The target is a thioredoxin from Liquorilactobacillus, a member of a family of small proteins that reduce disulfide bonds in other proteins.

Target sequence: MSKVKEISDTNFQEEISQGVNLIDFNAVWCPPCQMMKPILAHLSENPEFATVGFKSLDVDHSPAIAQQLQIQGIPTFILTKDGKIVDRITGFIPEPALAQRIKQYL

The site comprises target loop residues V28, W29, C30, V59, D60 and I71 to I74, along with helical residues P31, P32, Q34 and M35. The binder is a 67-residue minibinder that meets it mainly through its second and third helices.

Starting binder: DNPAEARVAEFRRLAAELEDAIRRGASPAELRRLKRRVKRIAAAMDPEQWSPELYERLQRLMRYLLQ

None of these binders has been made or assayed, so every structure and outcome is a prediction. Each round swaps binder residues in the baseline, the best design so far.

## Round 1: positions 39 and 62

What do K39L in helix 2 and M62V in helix 3 do together?

Result: Predicted affinity is far lower, with no reliable binding arrangement. In the baseline, binder K39 lies against target W29 and forms a salt bridge with target D60, while binder M62 touches target W29 and I74. Leucine cannot pair with an acid and valine has less reach than methionine, so either could be responsible.

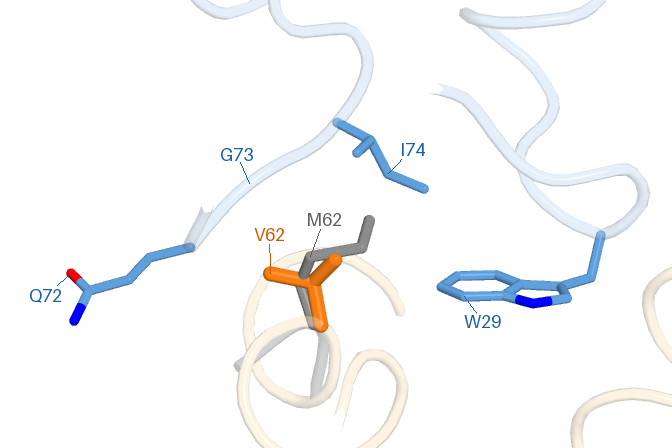
M62V overlaid on the baseline pose near target W29 and I74, with the old side chain gray, the new one orange and target residues blue. In every panel, a dashed line is a polar contact in that particular model; the description keeps to bonds found in a majority of the models.

## Round 2: positions 41 and 62

How does the binder fare with I41V in helix 2 and M62H?

Result: The pair is predicted to weaken binding. Position 41 has no lasting contact with the target either way, and histidine touches target W29 and I74 just as methionine does. The contacts leave the loss unexplained.

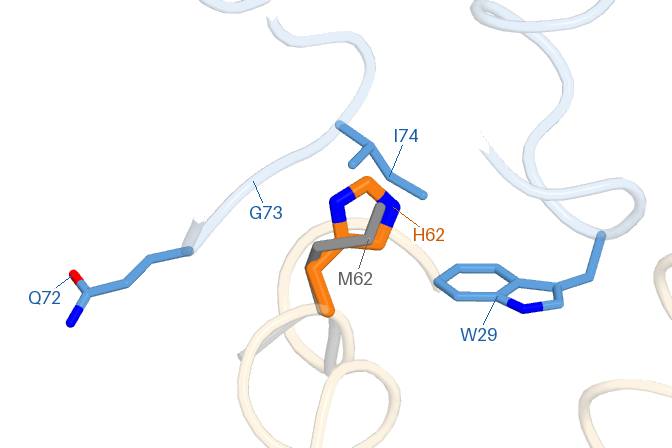
M62H beside target W29, Q72, G73 and I74.

## Round 3: position 62

What happens with M62Q alone?

Result: This swap is predicted to strengthen binding, and it enters the baseline. Glutamine keeps methionine's contact with target W29 and adds a hydrogen bond to the backbone of target I74. Its similar length and amide tip probably let it satisfy an exposed backbone group while still covering the tryptophan.

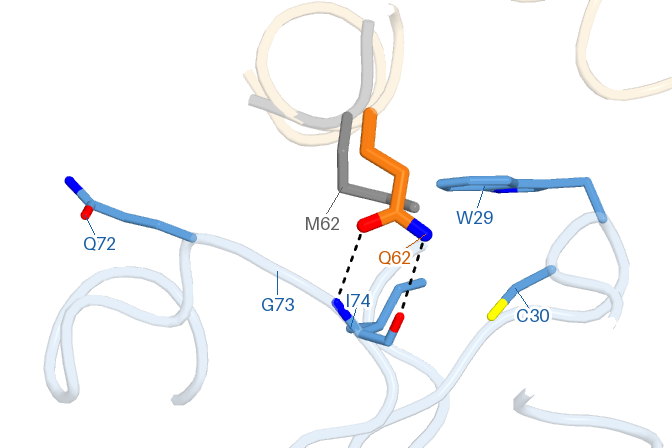
M62Q with target W29, C30, G73 and I74.

## Round 4: positions 39 and 42

What follows from pairing K39L with A42V in helix 2?

Result: The combination is predicted to be highly damaging, and the binder finds no dependable placement. Leucine again removes the charge that pairs with target D60. Binder A42 sits against target W29, where a branched valine may be too bulky, although the two effects cannot be separated.

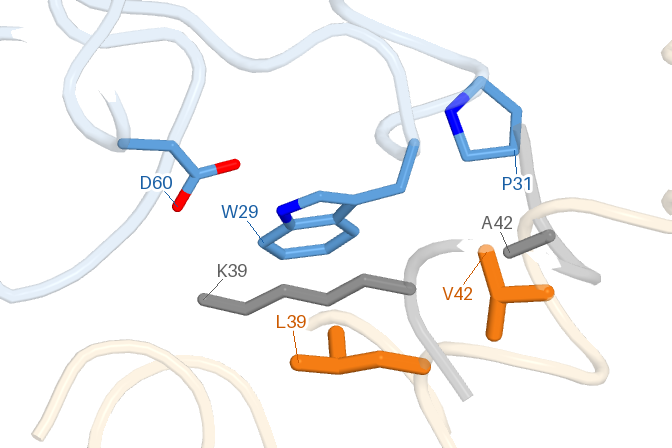
K39L and A42V near target W29, P31 and D60.

## Round 5: positions 39 and 43

How do K39E and A43L, both in helix 2, affect the design?

Result: Predicted affinity drops sharply, and the model cannot settle on a complex. Glutamate would put a negative charge beside target D60, turning attraction into likely repulsion. Leucine also adds bulk where binder A43 meets target V28 and W29.

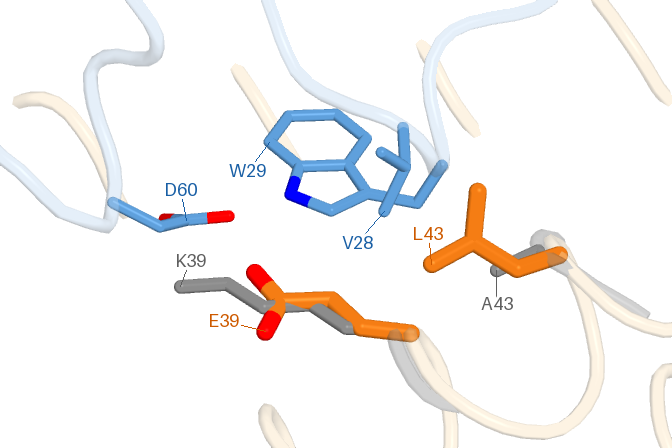
A43L and K39E superimposed on the baseline pose by target V28, W29 and D60.

## Round 6: positions 43 and 63

What if A43L comes with R63F in helix 3?

Result: Binding is predicted to weaken greatly. Leucine still touches target V28 and W29, and phenylalanine rests on target Q72, which arginine only grazes. However, binder A42 and L58 lose target W29, and binder K39 no longer nestles against D60. The new bulk may push the helices out of position.

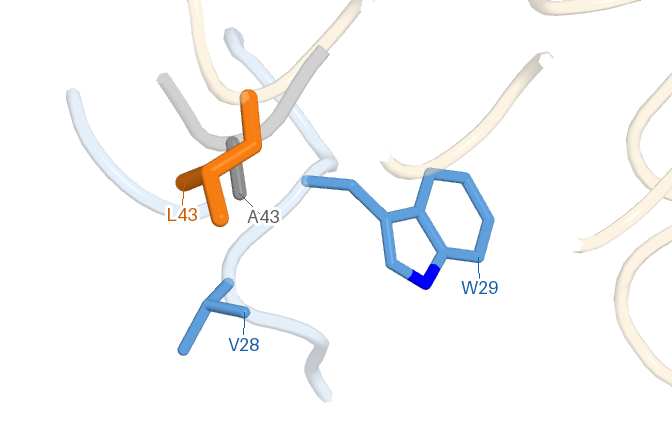
A43L next to target V28 and W29.

## Round 7: positions 55 and 58

What is the effect of Y55L and L58R in helix 3?

Result: Predicted affinity is much lower. Binder Y55 covers target P31 and P32, and binder L58 covers W29 and P31, but their replacements reach only P31. Binder K39 also loses its close fit against target D60. A long, charged arginine may suit these largely nonpolar rings poorly.

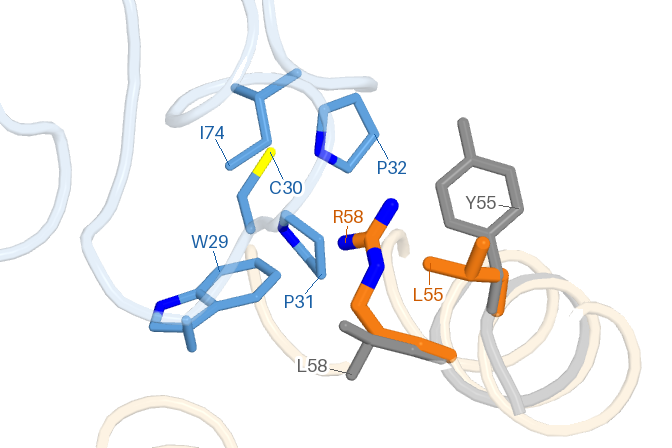
L58R and Y55L facing target W29, P31 and P32.

## Round 8: positions 55 and 58

How do Y55I and L58N perform at the same positions?

Result: They are predicted to be advantageous, and both join the baseline. Isoleucine retains tyrosine's contacts with target P31 and P32. Asparagine stays on P31 and trades leucine's nonpolar contact with target W29 for a hydrogen bond to its backbone. That bond plausibly outweighs binder A43 slipping off W29, though neither swap is tried alone.

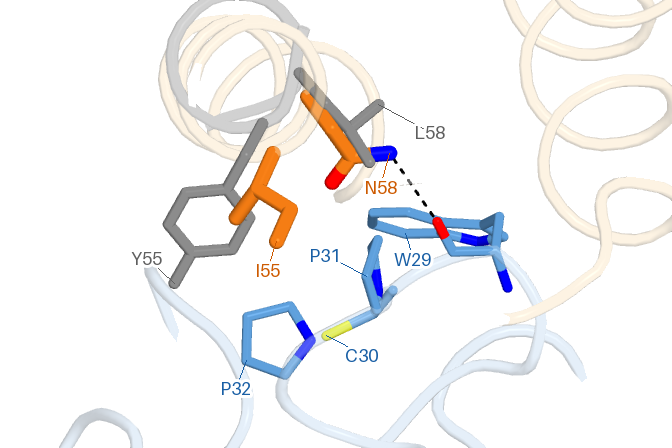
Y55I and L58N along target W29, C30, P31 and P32.

## Round 9: positions 42 and 59

What do A42E in helix 2 and Q59E in helix 3 bring?

Result: These swaps are predicted to weaken binding severely, leaving no trustworthy complex. Glutamate at 42 would press a larger, charged group against target W29, where shedding water is likely costly. Binder Q59 only brushes target P32, so position 42 is the likelier culprit.

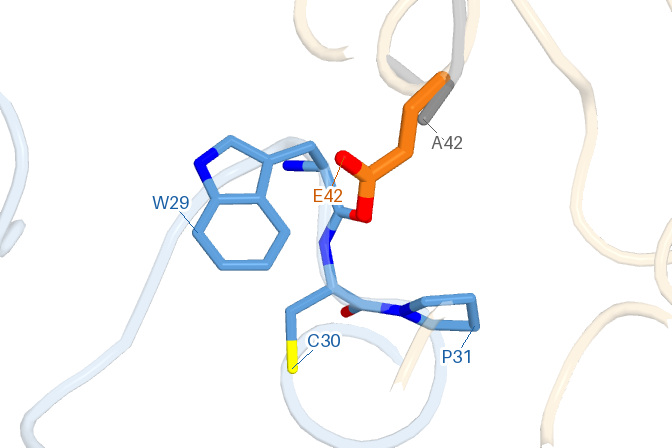
A42E placed on the baseline pose near target W29, C30 and P31.

## Round 10: positions 63 and 65

How does helix 3 respond to R63K and L65V?

Result: Predicted affinity falls steeply. Lysine skims target Q72, valine keeps leucine's contact with target W29, and binder N58 loses target P31. These modest shifts do not fully explain the drop. Valine is shorter and less suited to helices than leucine, which may contribute.

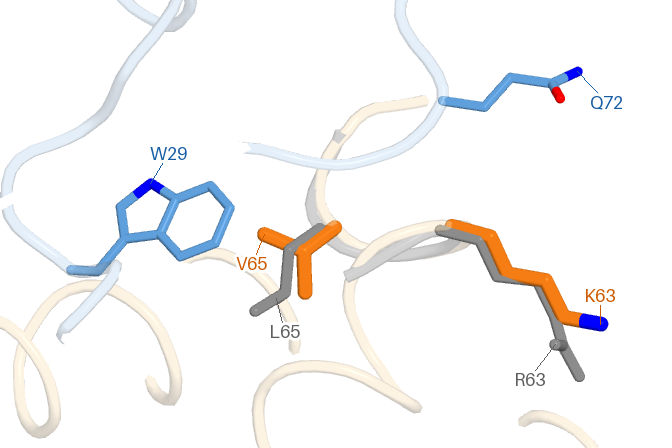
L65V and R63K with target W29 and Q72.

## Round 11: positions 58 and 65

What comes of combining N58Y with L65K?

Result: The pair is predicted to be very damaging, and no convincing bound structure emerges. Tyrosine removes the amide that bonds to the backbone of target W29. Lysine introduces a charge where binder L65 offers that tryptophan a nonpolar surface.

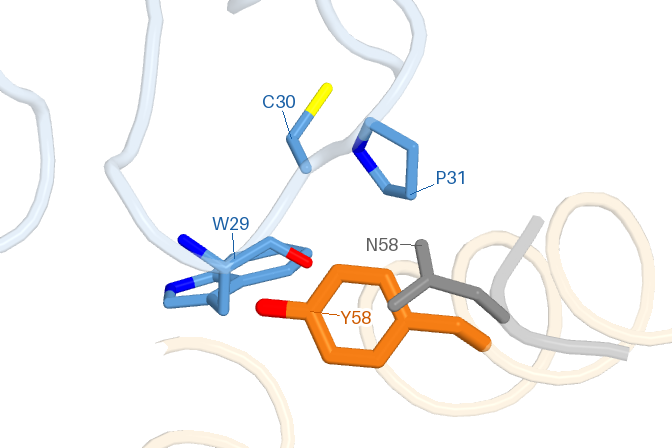
N58Y laid over the baseline pose beside target W29, C30 and P31.

## Round 12: positions 59 and 62

What do Q59L and Q62N change?

Result: Predicted affinity is lower. Leucine makes fuller contact with target P32, but binder I55 loses target P31. Asparagine preserves the hydrogen bond to target I74, yet gives up the snug contacts that glutamine has with W29 and I74 in this baseline. This suggests that length matters at 62 as well as the amide.

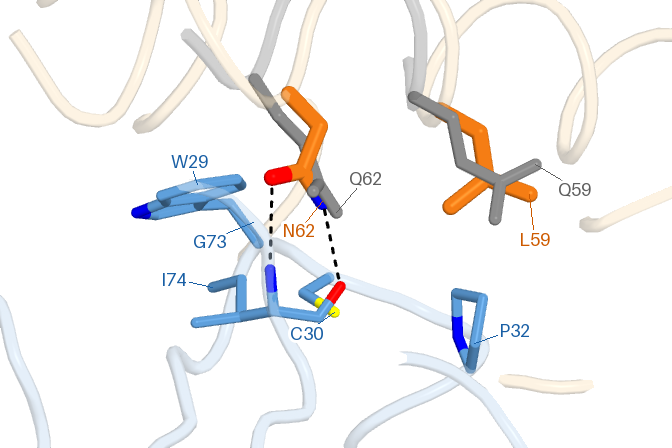
Q62N and Q59L near target W29, P32 and I74.

## Round 13: position 58

What does N58Y do by itself?

Result: It is predicted to be tolerated, with about the same affinity, so the baseline keeps N58. Tyrosine gives up the backbone hydrogen bond but spreads across target W29, C30, P31 and P32. Binder I55 moves from the prolines to target M35, binder A43 regains W29, and binder Q62 loses it. These gains and losses appear to cancel, pointing to L65K as the main problem in round 11.

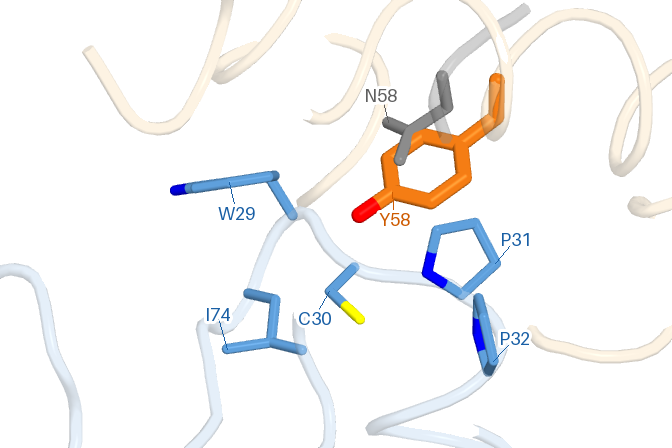
N58Y against target W29, C30, P31 and P32.

## Round 14: positions 47 and 59

What happens with Q59K and, in the loop between helices 2 and 3, P47L?

Result: Predicted affinity is higher, and both swaps are carried forward. Binder P47 has no persistent target contact, whereas leucine reaches target P31, Q34 and M35. Lysine at 59 drops glutamine's faint touch on target P32, and binder I55 loses P31. The new nonpolar contact at 47 is the likely source of the gain, although it is not isolated.

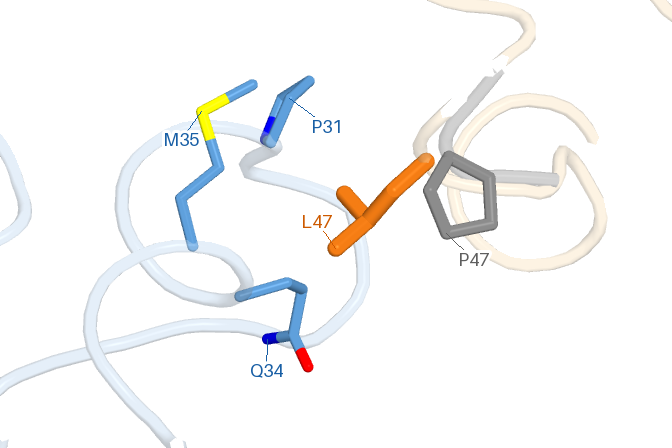
P47L with target P31, Q34 and M35.

## Round 15: positions 39 and 50

How does K39L fare alongside the loop swap W50M?

Result: Binding is predicted to weaken drastically, and the binder's placement becomes uncertain. The salt bridge to target D60 is again impossible. Methionine also removes the aromatic face that binder W50 sets against target P31, a pairing that generally suits proline.

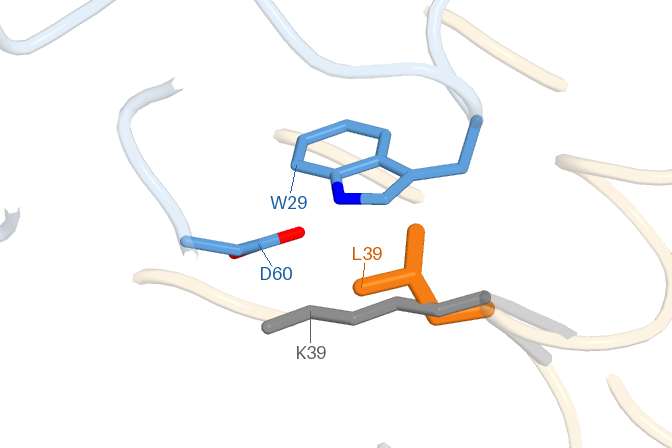
K39L superimposed on the baseline pose near target W29 and D60.

## Round 16: positions 43 and 50

What is the outcome of A43R with W50R?

Result: The swaps are predicted to be strongly damaging, with no credible docked arrangement. One arginine replaces a small alanine against target V28, and the other replaces the tryptophan on target P31. Both bring a long, charged side chain to a nonpolar contact, and either could be disruptive.

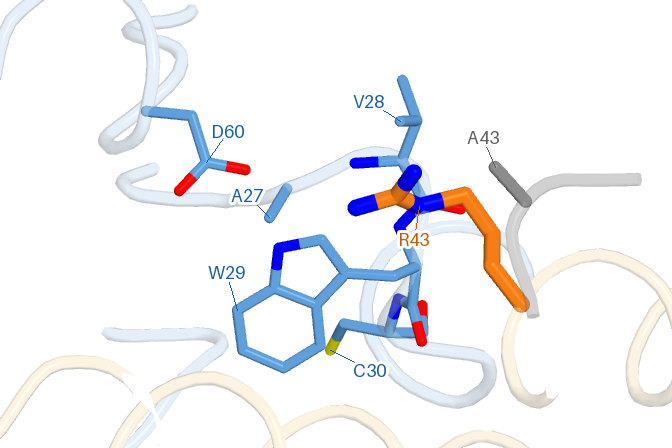
A43R overlaid on the baseline pose near target V28, W29 and D60.

## What this target wants

The best design is the baseline from round 14, carrying P47L, Y55I, L58N, Q59K and M62Q. Its interface is modelled with confidence, and its predicted affinity is far higher than at the start.

Final binder: DNPAEARVAEFRRLAAELEDAIRRGASPAELRRLKRRVKRIAAAMDLEQWSPELIERNKRLQRYLLQ

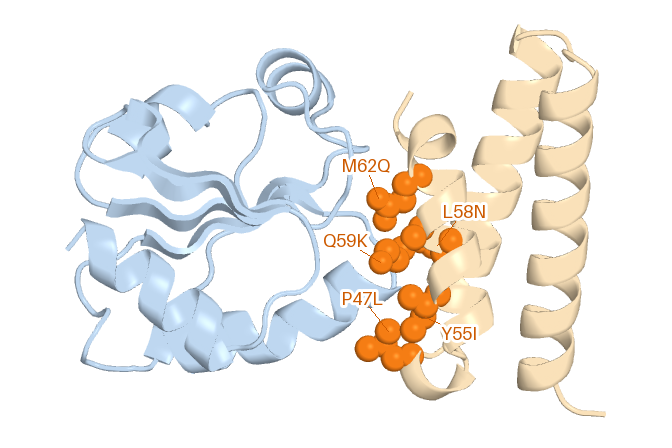
The final complex, with the target pale blue, the binder pale orange and side chains that differ from the start as orange spheres.

The predictions favor a binder that surrounds target W29. Binder K39 lies along it and pairs with target D60, A42 fits against it, and A43 meets neighboring V28. Nonpolar L65 and L66 add to the enclosure, with L66 extending to target Q72, G73 and I74.

They also favor amides that reach the target's backbone: binder Q62 bonds to I74 while covering W29, and binder N58 bonds to W29, although tyrosine does about as well at 58. Around target P31 and P32, the preferred side chains are hydrophobic, namely binder L47, W50 and I55, with L47 also reaching target Q34 and M35.

The predictions argue against losing the positive charge at binder position 39, enlarging 42 or 43, replacing W50, shortening Q62, placing arginine at 58, or putting valine or lysine at 65. These warnings all come from paired swaps, so the cost of each alone remains uncertain.